# Fitting an antibody to a helix on sorbitol dehydrogenase

A helix surface that mixes alanines with glutamines and histidine poses a chemical problem. Its small side chains offer little to grip, while its polar groups give up water when buried and need compensation. Here an antibody Fv faces such a helix, and the neighboring loops and strands, on bacterial sorbitol dehydrogenase. All structures and binding effects below come from computation, not laboratory measurement.

Target: MLLNNKIAVITGAASERGIGRATAACFAAQGARVAILDLDSRAAAHAAQQLGDGHLGLAADVADPQAVSQAVAQILAHYGRIDVLVNNAGITQPVKTLEIGMQDYDRVLDVSLRGTLLMSQAVIPAMRANGGGSIVCLSSVSAQRGGGIFGGPHYSAAKAGVLGLAKAMAREFAPEQIRINSITPA

Starting Fv: VH: EVKLVESGGDLVKPGGSLKLSCAASGFTFSDYPMSWVRQTPDKRLEWVATISPDGSRTYYPDSVKGRFTISRDNAKNTLYLQMSSLKSEDTAMYYCARLVVLQDDPMAYWGQGTTVTVSS VL: DIELTQSPSSLTVTAGEKVTMSCKSSQSYSDKDNGYNILTWYQQKPGQPPKLLIYWISNRASGVPDRFTGSGSGRDFTLTISSVQAEDLAVYYCQNHVRLIITFGAGTKLELK

Numbering is sequential along each chain. Antibody residues are marked VH or VL, and residues without a chain label belong to the target. Each mutant is built on and compared with the template, the best design so far.

## VH T28H

With VH T28H, predicted affinity holds steady. The CDR-H1 threonine only grazes target D53, and histidine finds no stable partner, suggesting that this position contributes little. The template is unchanged.

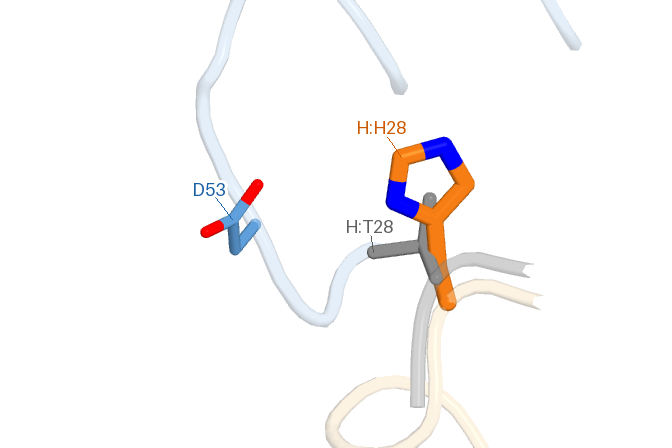
VH T28H near target D53, with the old side chain gray, the new one orange and target residues blue, as in all close-ups. Here and below, any dashes link polar atoms that lie close in one sampled model; the description keeps to bonds found in a majority of the models.

## VH S56Y and V101I

Set against the template, VH S56Y with V101I shows superior predicted binding. In CDR-H2, tyrosine packs against target N5, which serine only brushed. In CDR-H3, valine scarcely reached Q74, whereas isoleucine lies across Q74, A77 and H78. Both larger side chains plausibly fill empty space, though their contributions cannot be separated. This mutant becomes the template.

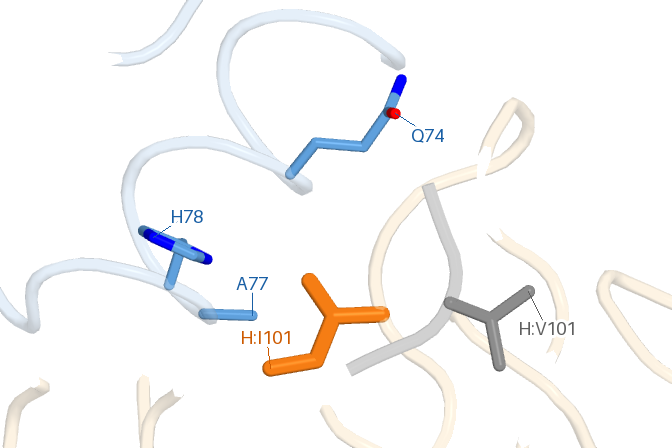
VH V101I with target Q74, A77 and H78.

## VH P33T and Y56S

The computed effect of VH P33T with Y56S is unfavorable. In CDR-H1, proline's packing on target H78 gives way to a threonine hydrogen bond with that residue's backbone, while serine surrenders the packing on N5. The new bond apparently cannot cover these losses, and neither edit is kept.

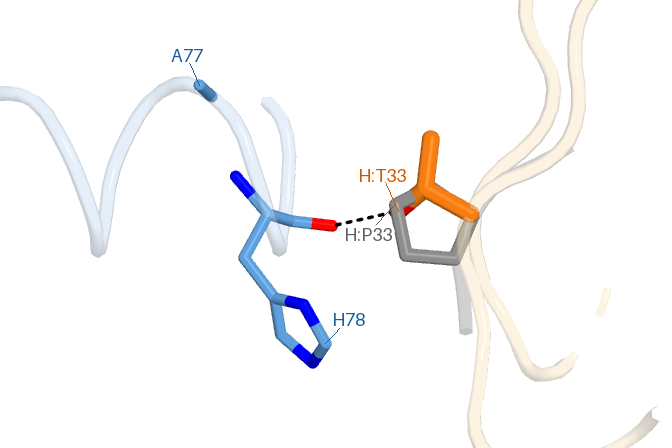
VH P33T with target A77 and H78.

## VH D54R and VL Y36L

In silico, affinity declines sharply with VH D54R and VL Y36L. The CDR-H2 aspartate sat near target N5 and R33, so arginine could bring like charges together. The CDR-L1 tyrosine packed against and hydrogen-bonded to Q70, a bond leucine's side chain cannot make. The mutant has no reliable pose, so these explanations remain inferences, and the template stays.

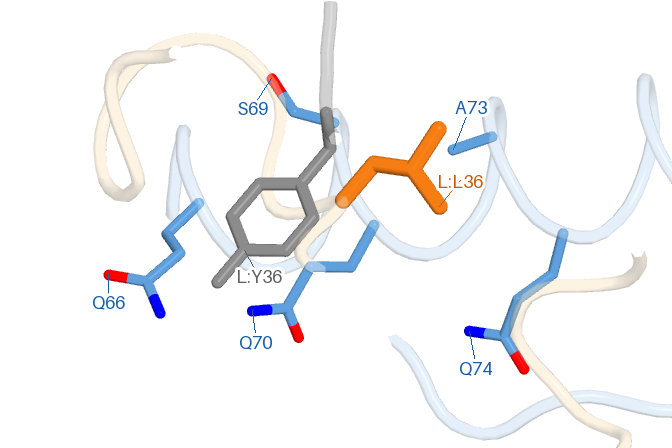
VL Y36L, laid onto the earlier design's pose, with target Q66, S69, Q70, A73 and Q74.

## VL Y36R

When VL Y36R modifies the template, predicted affinity falls steeply. Again no trustworthy pose emerges, and the edit is dropped. Arginine can donate hydrogen bonds, but it is charged and flexible, so the result suggests that the helix around target Q70 prefers tyrosine's flat, neutral ring.

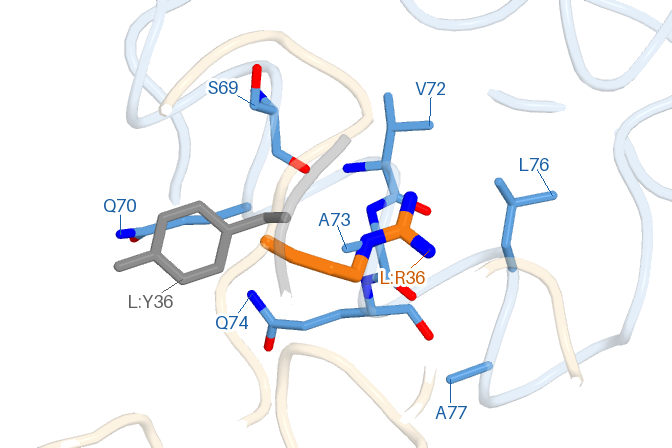
VL Y36R, laid onto the earlier design's pose, with target S69, Q70, V72, A73, Q74, L76 and A77.

## VH P33G and Y59F

The VH P33G and Y59F mutant is computed to bind far more weakly than the template. Glycine loses the contact with target H78 and may loosen CDR-H1. In CDR-H2, phenylalanine lacks the hydroxyl that bonded to the G80 backbone, and the packing there disappears too. VL Y36 also stops packing on Q70. Both edits are discarded.

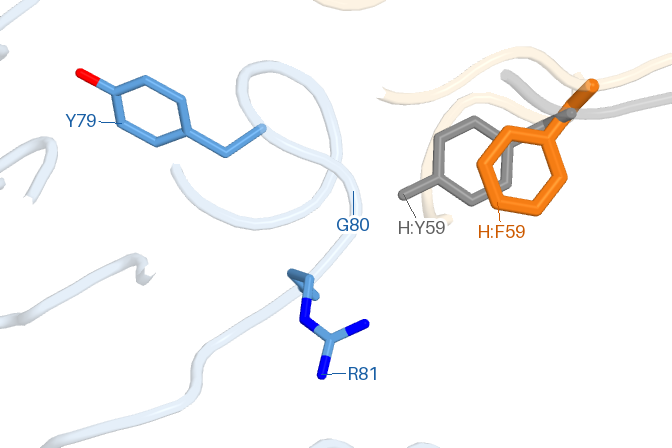
VH Y59F with target Y79, G80 and R81.

## VH R57A and L102V

For VH R57A with L102V, the predicted effect on binding is unfavorable. The CDR-H2 arginine bonded to the target N5 backbone, formed a salt bridge with D83 and packed against R81 despite their like charges. Alanine does none of this. In CDR-H3, valine largely loses leucine's packing on L56 and Q74. Contacts gained elsewhere apparently fail to compensate, so the template stays.

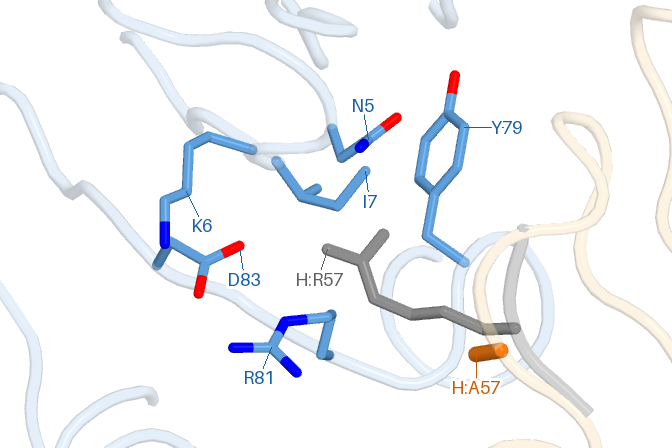
VH R57A with target N5, K6, I7, Y79, R81 and D83.

## VH R57Y and I101F

With VH R57Y and I101F, modelled affinity declines relative to the template. Tyrosine preserves the N5 backbone bond and R81 packing, shedding both the repulsion and the salt bridge. Phenylalanine only skims Q74, losing isoleucine's fit along the helix. Its rigid ring may be the wrong shape, but either edit could be responsible, and neither is kept.

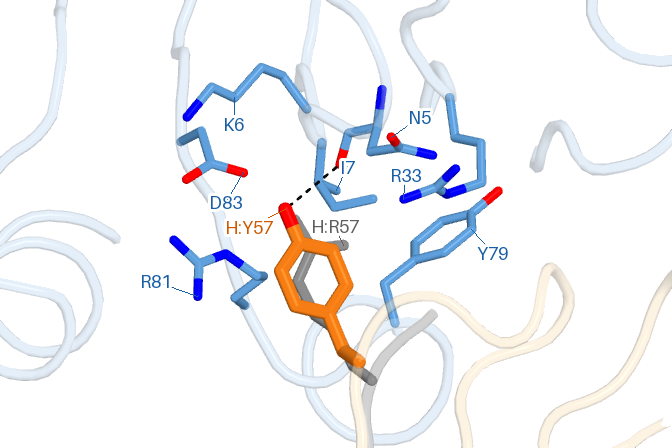
VH R57Y with target N5, K6, I7, R33, Y79, R81 and D83.

## VH D104N and VL L100H

Through VH D104N and VL L100H, predicted affinity rises. The CDR-H3 aspartate hydrogen-bonded to target S41, whereas asparagine only brushes S41, G57 and L58. In CDR-L3, leucine's packing on G80 becomes histidine's light touch on L76 and G80. These looser contacts do not explain the gain. The mutant becomes the template.

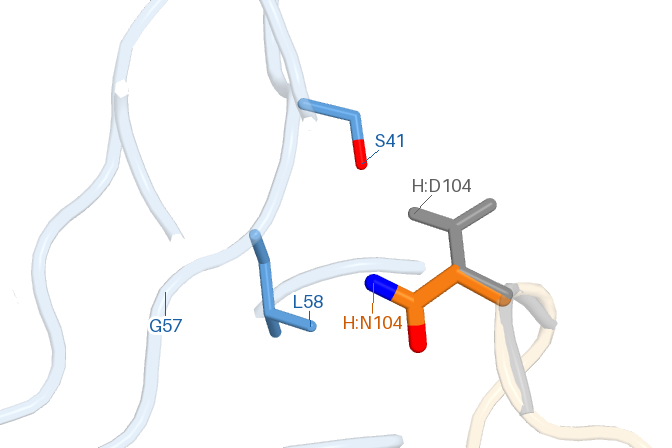
VH D104N with target S41, G57 and L58.

## VH M107E

Compared with the template, VH M107E is essentially indistinguishable in predicted binding. Neither side chain at this CDR-H3 position makes stable contact with the target, which may be why the added charge matters little. Methionine stays.

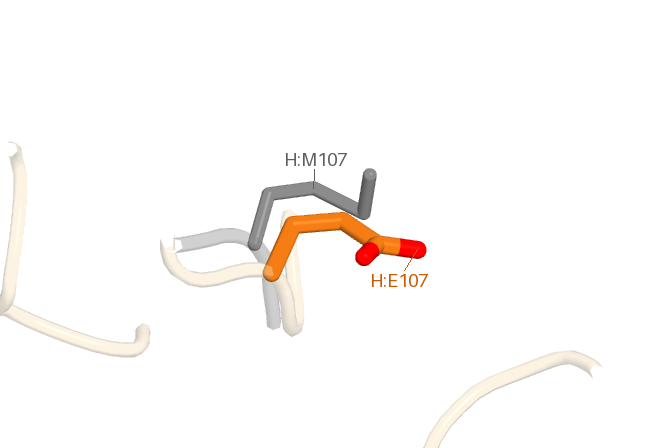
VH M107E, with no target residue close enough to be drawn.

## VH R57W

The computed effect of VH R57W is favorable. Tryptophan retains arginine's bond to the target N5 backbone and its packing on R81, adds packing on N5 and I7, and removes the positive charge beside R81. Nearby, VH D54 gains contact with R33, and VH Y59 bonds to the Y79 backbone. A broad, neutral ring with a hydrogen-bond donor seems to suit this patch. The earlier tyrosine came paired with another edit, so it cannot be judged alone. Tryptophan joins the template.

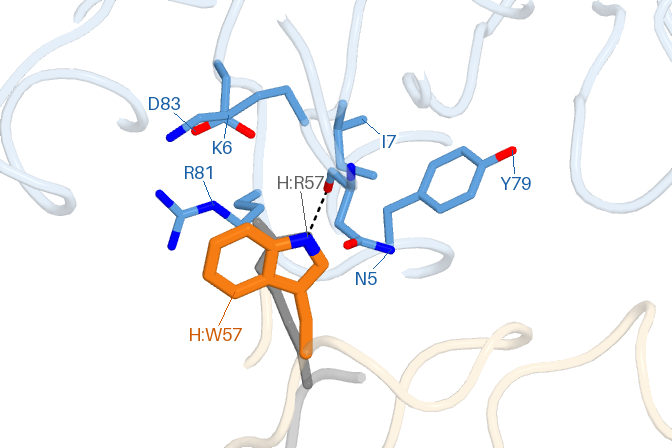
VH R57W with target N5, K6, I7, Y79, R81 and D83.

## VH Q103P

In silico, VH Q103P lowers affinity. This CDR-H3 glutamine hydrogen-bonded to target Q70 and Q74, also engaging Q74 through its backbone. Proline packs on L58 and Q74 but has neither a polar side chain nor a backbone NH. The loop appears to shift: VH I101 loses its helix packing, which VH V100 partly takes over. Glutamine stays.

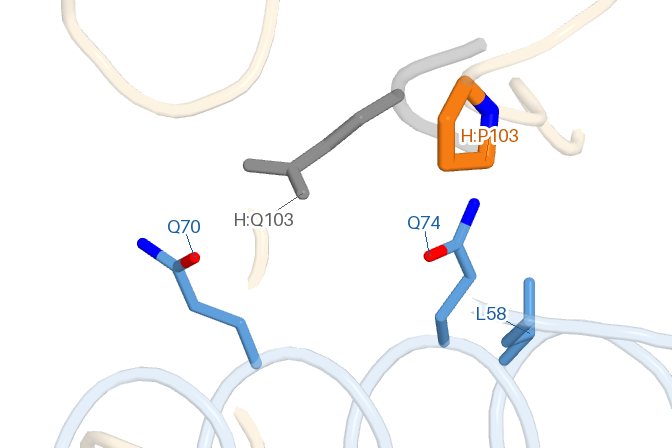
VH Q103P with target L58, Q70 and Q74.

## VL I38V and H97E

With VL I38V and H97E, predicted affinity falls a long way. In CDR-L1, the shorter valine loosens the packing on target A73. In CDR-L3, glutamate still rests on A77 as histidine did, but alanine offers its charge no partner. The disturbance seems to spread, since VH W57 leaves I7 and VH I101 leaves Q74 and A77. Neither edit is kept.

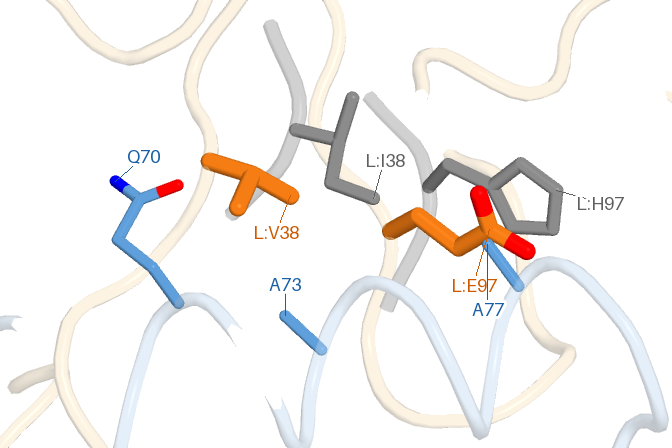
VL I38V and H97E with target Q70, A73 and A77.

## VH P33K and P53R

Against the template, VH P33K with P53R shows far inferior predicted binding. These prolines, in CDR-H1 and CDR-H2, both packed against target H78. Long, charged replacements could crowd it and relax the loops, but there is no dependable pose to confirm this. The prolines stay.

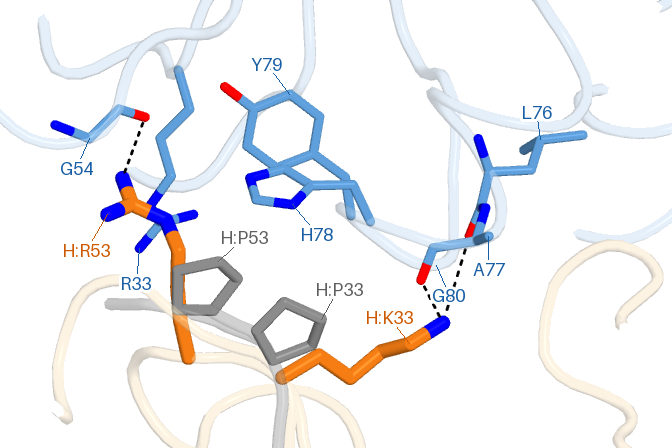
VH P53R and P33K with target R33, G54, L76, A77, H78, Y79 and G80.

## VH Y59V and VL W56Q

The predicted effect of VH Y59V with VL W56Q is strongly unfavorable. The tyrosine bonded to the target Y79 backbone and packed on G80, while the CDR-L2 tryptophan covered Q70 and Q74. The smaller replacements probably cannot supply the same surface, though the mutant's pose is too uncertain to tell. The template is unchanged.

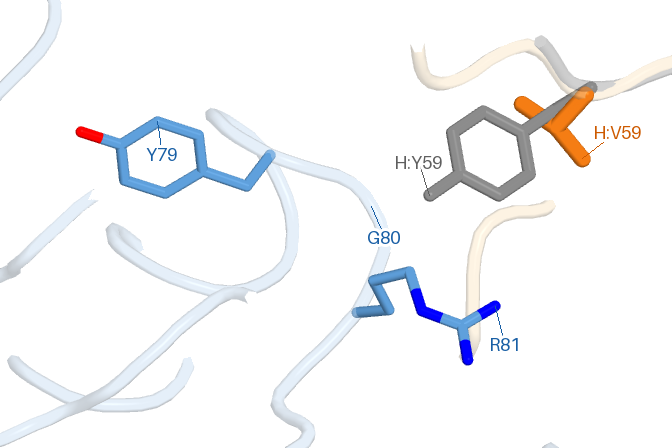
VH Y59V, laid onto the earlier design's pose, with target Y79, G80 and R81.

## VH P53Y and VL D33P

For VH P53Y with VL D33P, modelled affinity declines sharply. Tyrosine trades proline's contact with target H78 for I7, R33 and Y79, possibly displacing its neighbors: VH D54 and W57 lose their packing on R33 and I7, respectively. VH Q103 also loses a bond to Q74. In CDR-L1, aspartate only grazed the target, as does proline, though it could reshape the loop. Both edits are dropped.

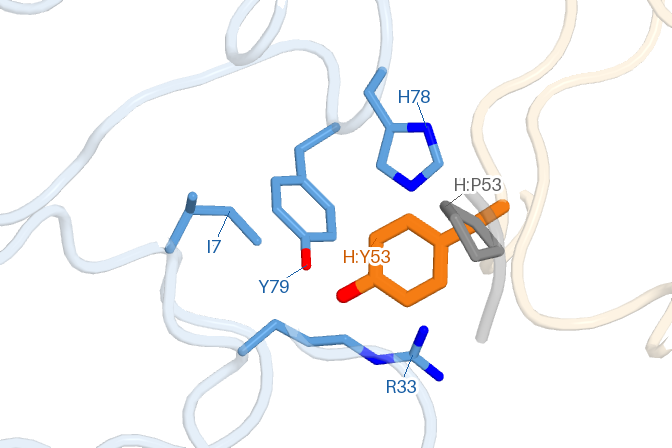
VH P53Y with target I7, R33, H78 and Y79.

## VH D31W and Y56I

When VH D31W and Y56I are introduced, predicted affinity falls. Despite its size, the CDR-H1 tryptophan merely brushes target D53 and H78, little more than aspartate's graze of H78. Isoleucine packs on N5 as tyrosine did, but VH W57 loses I7, hinting at a less favorable CDR-H2 arrangement. The template stays.

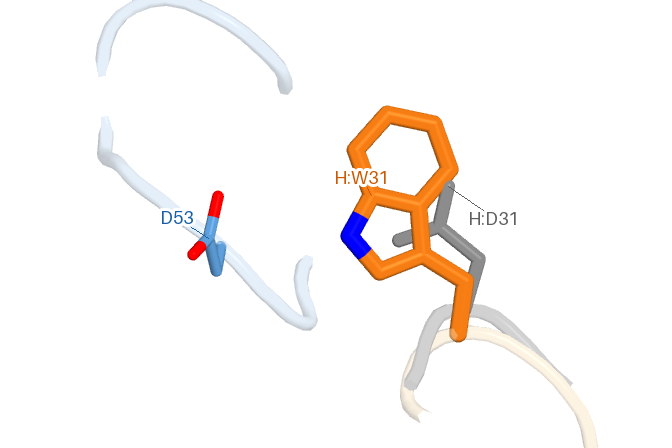
VH D31W near target D53.

## What this target wants from a binder

The best design carries VH S56Y, R57W, V101I and D104N with VL L100H. It has a confidently modelled interface and is predicted to bind far better than the starting Fv.

Final Fv: VH: EVKLVESGGDLVKPGGSLKLSCAASGFTFSDYPMSWVRQTPDKRLEWVATISPDGYWTYYPDSVKGRFTISRDNAKNTLYLQMSSLKSEDTAMYYCARLVILQNDPMAYWGQGTTVTVSS VL: DIELTQSPSSLTVTAGEKVTMSCKSSQSYSDKDNGYNILTWYQQKPGQPPKLLIYWISNRASGVPDRFTGSGSGRDFTLTISSVQAEDLAVYYCQNHVRHIITFGAGTKLELK

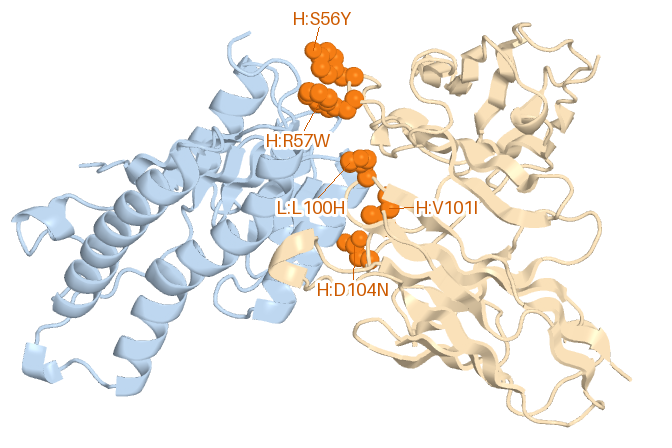
The whole final complex, with the target pale blue, the binder pale orange and side chains that differ from the start as orange spheres.

Along the target helix, the predictions favor close packing with well-placed polar groups. VL Y36 and W56 supply aromatic surface around Q70, while VL I38 covers A73 and VL H97 covers A77. VH I101 and L102 provide aliphatic packing around Q74, VH Q103 hydrogen-bonds to Q70 and Q74, and the compact VH P33 and P53 sit against H78.

Beside the helix, they favor aromatic CDR-H2 side chains: VH Y56 on N5, VH W57 across N5, I7 and R81, and VH Y59 with its hydroxyl on the target backbone. The acidic VH D54 forms a salt bridge with R33.

The predictions argue against introducing charge against the helix, replacing the prolines at H78, or stripping hydrogen-bonding groups from VH Y59 and Q103. Extra bulk appears useful only where it fits without displacing neighbors. Single edits give the firmest support, to VL Y36, VH W57 and VH Q103, while the other preferences are inferred from contacts and paired edits.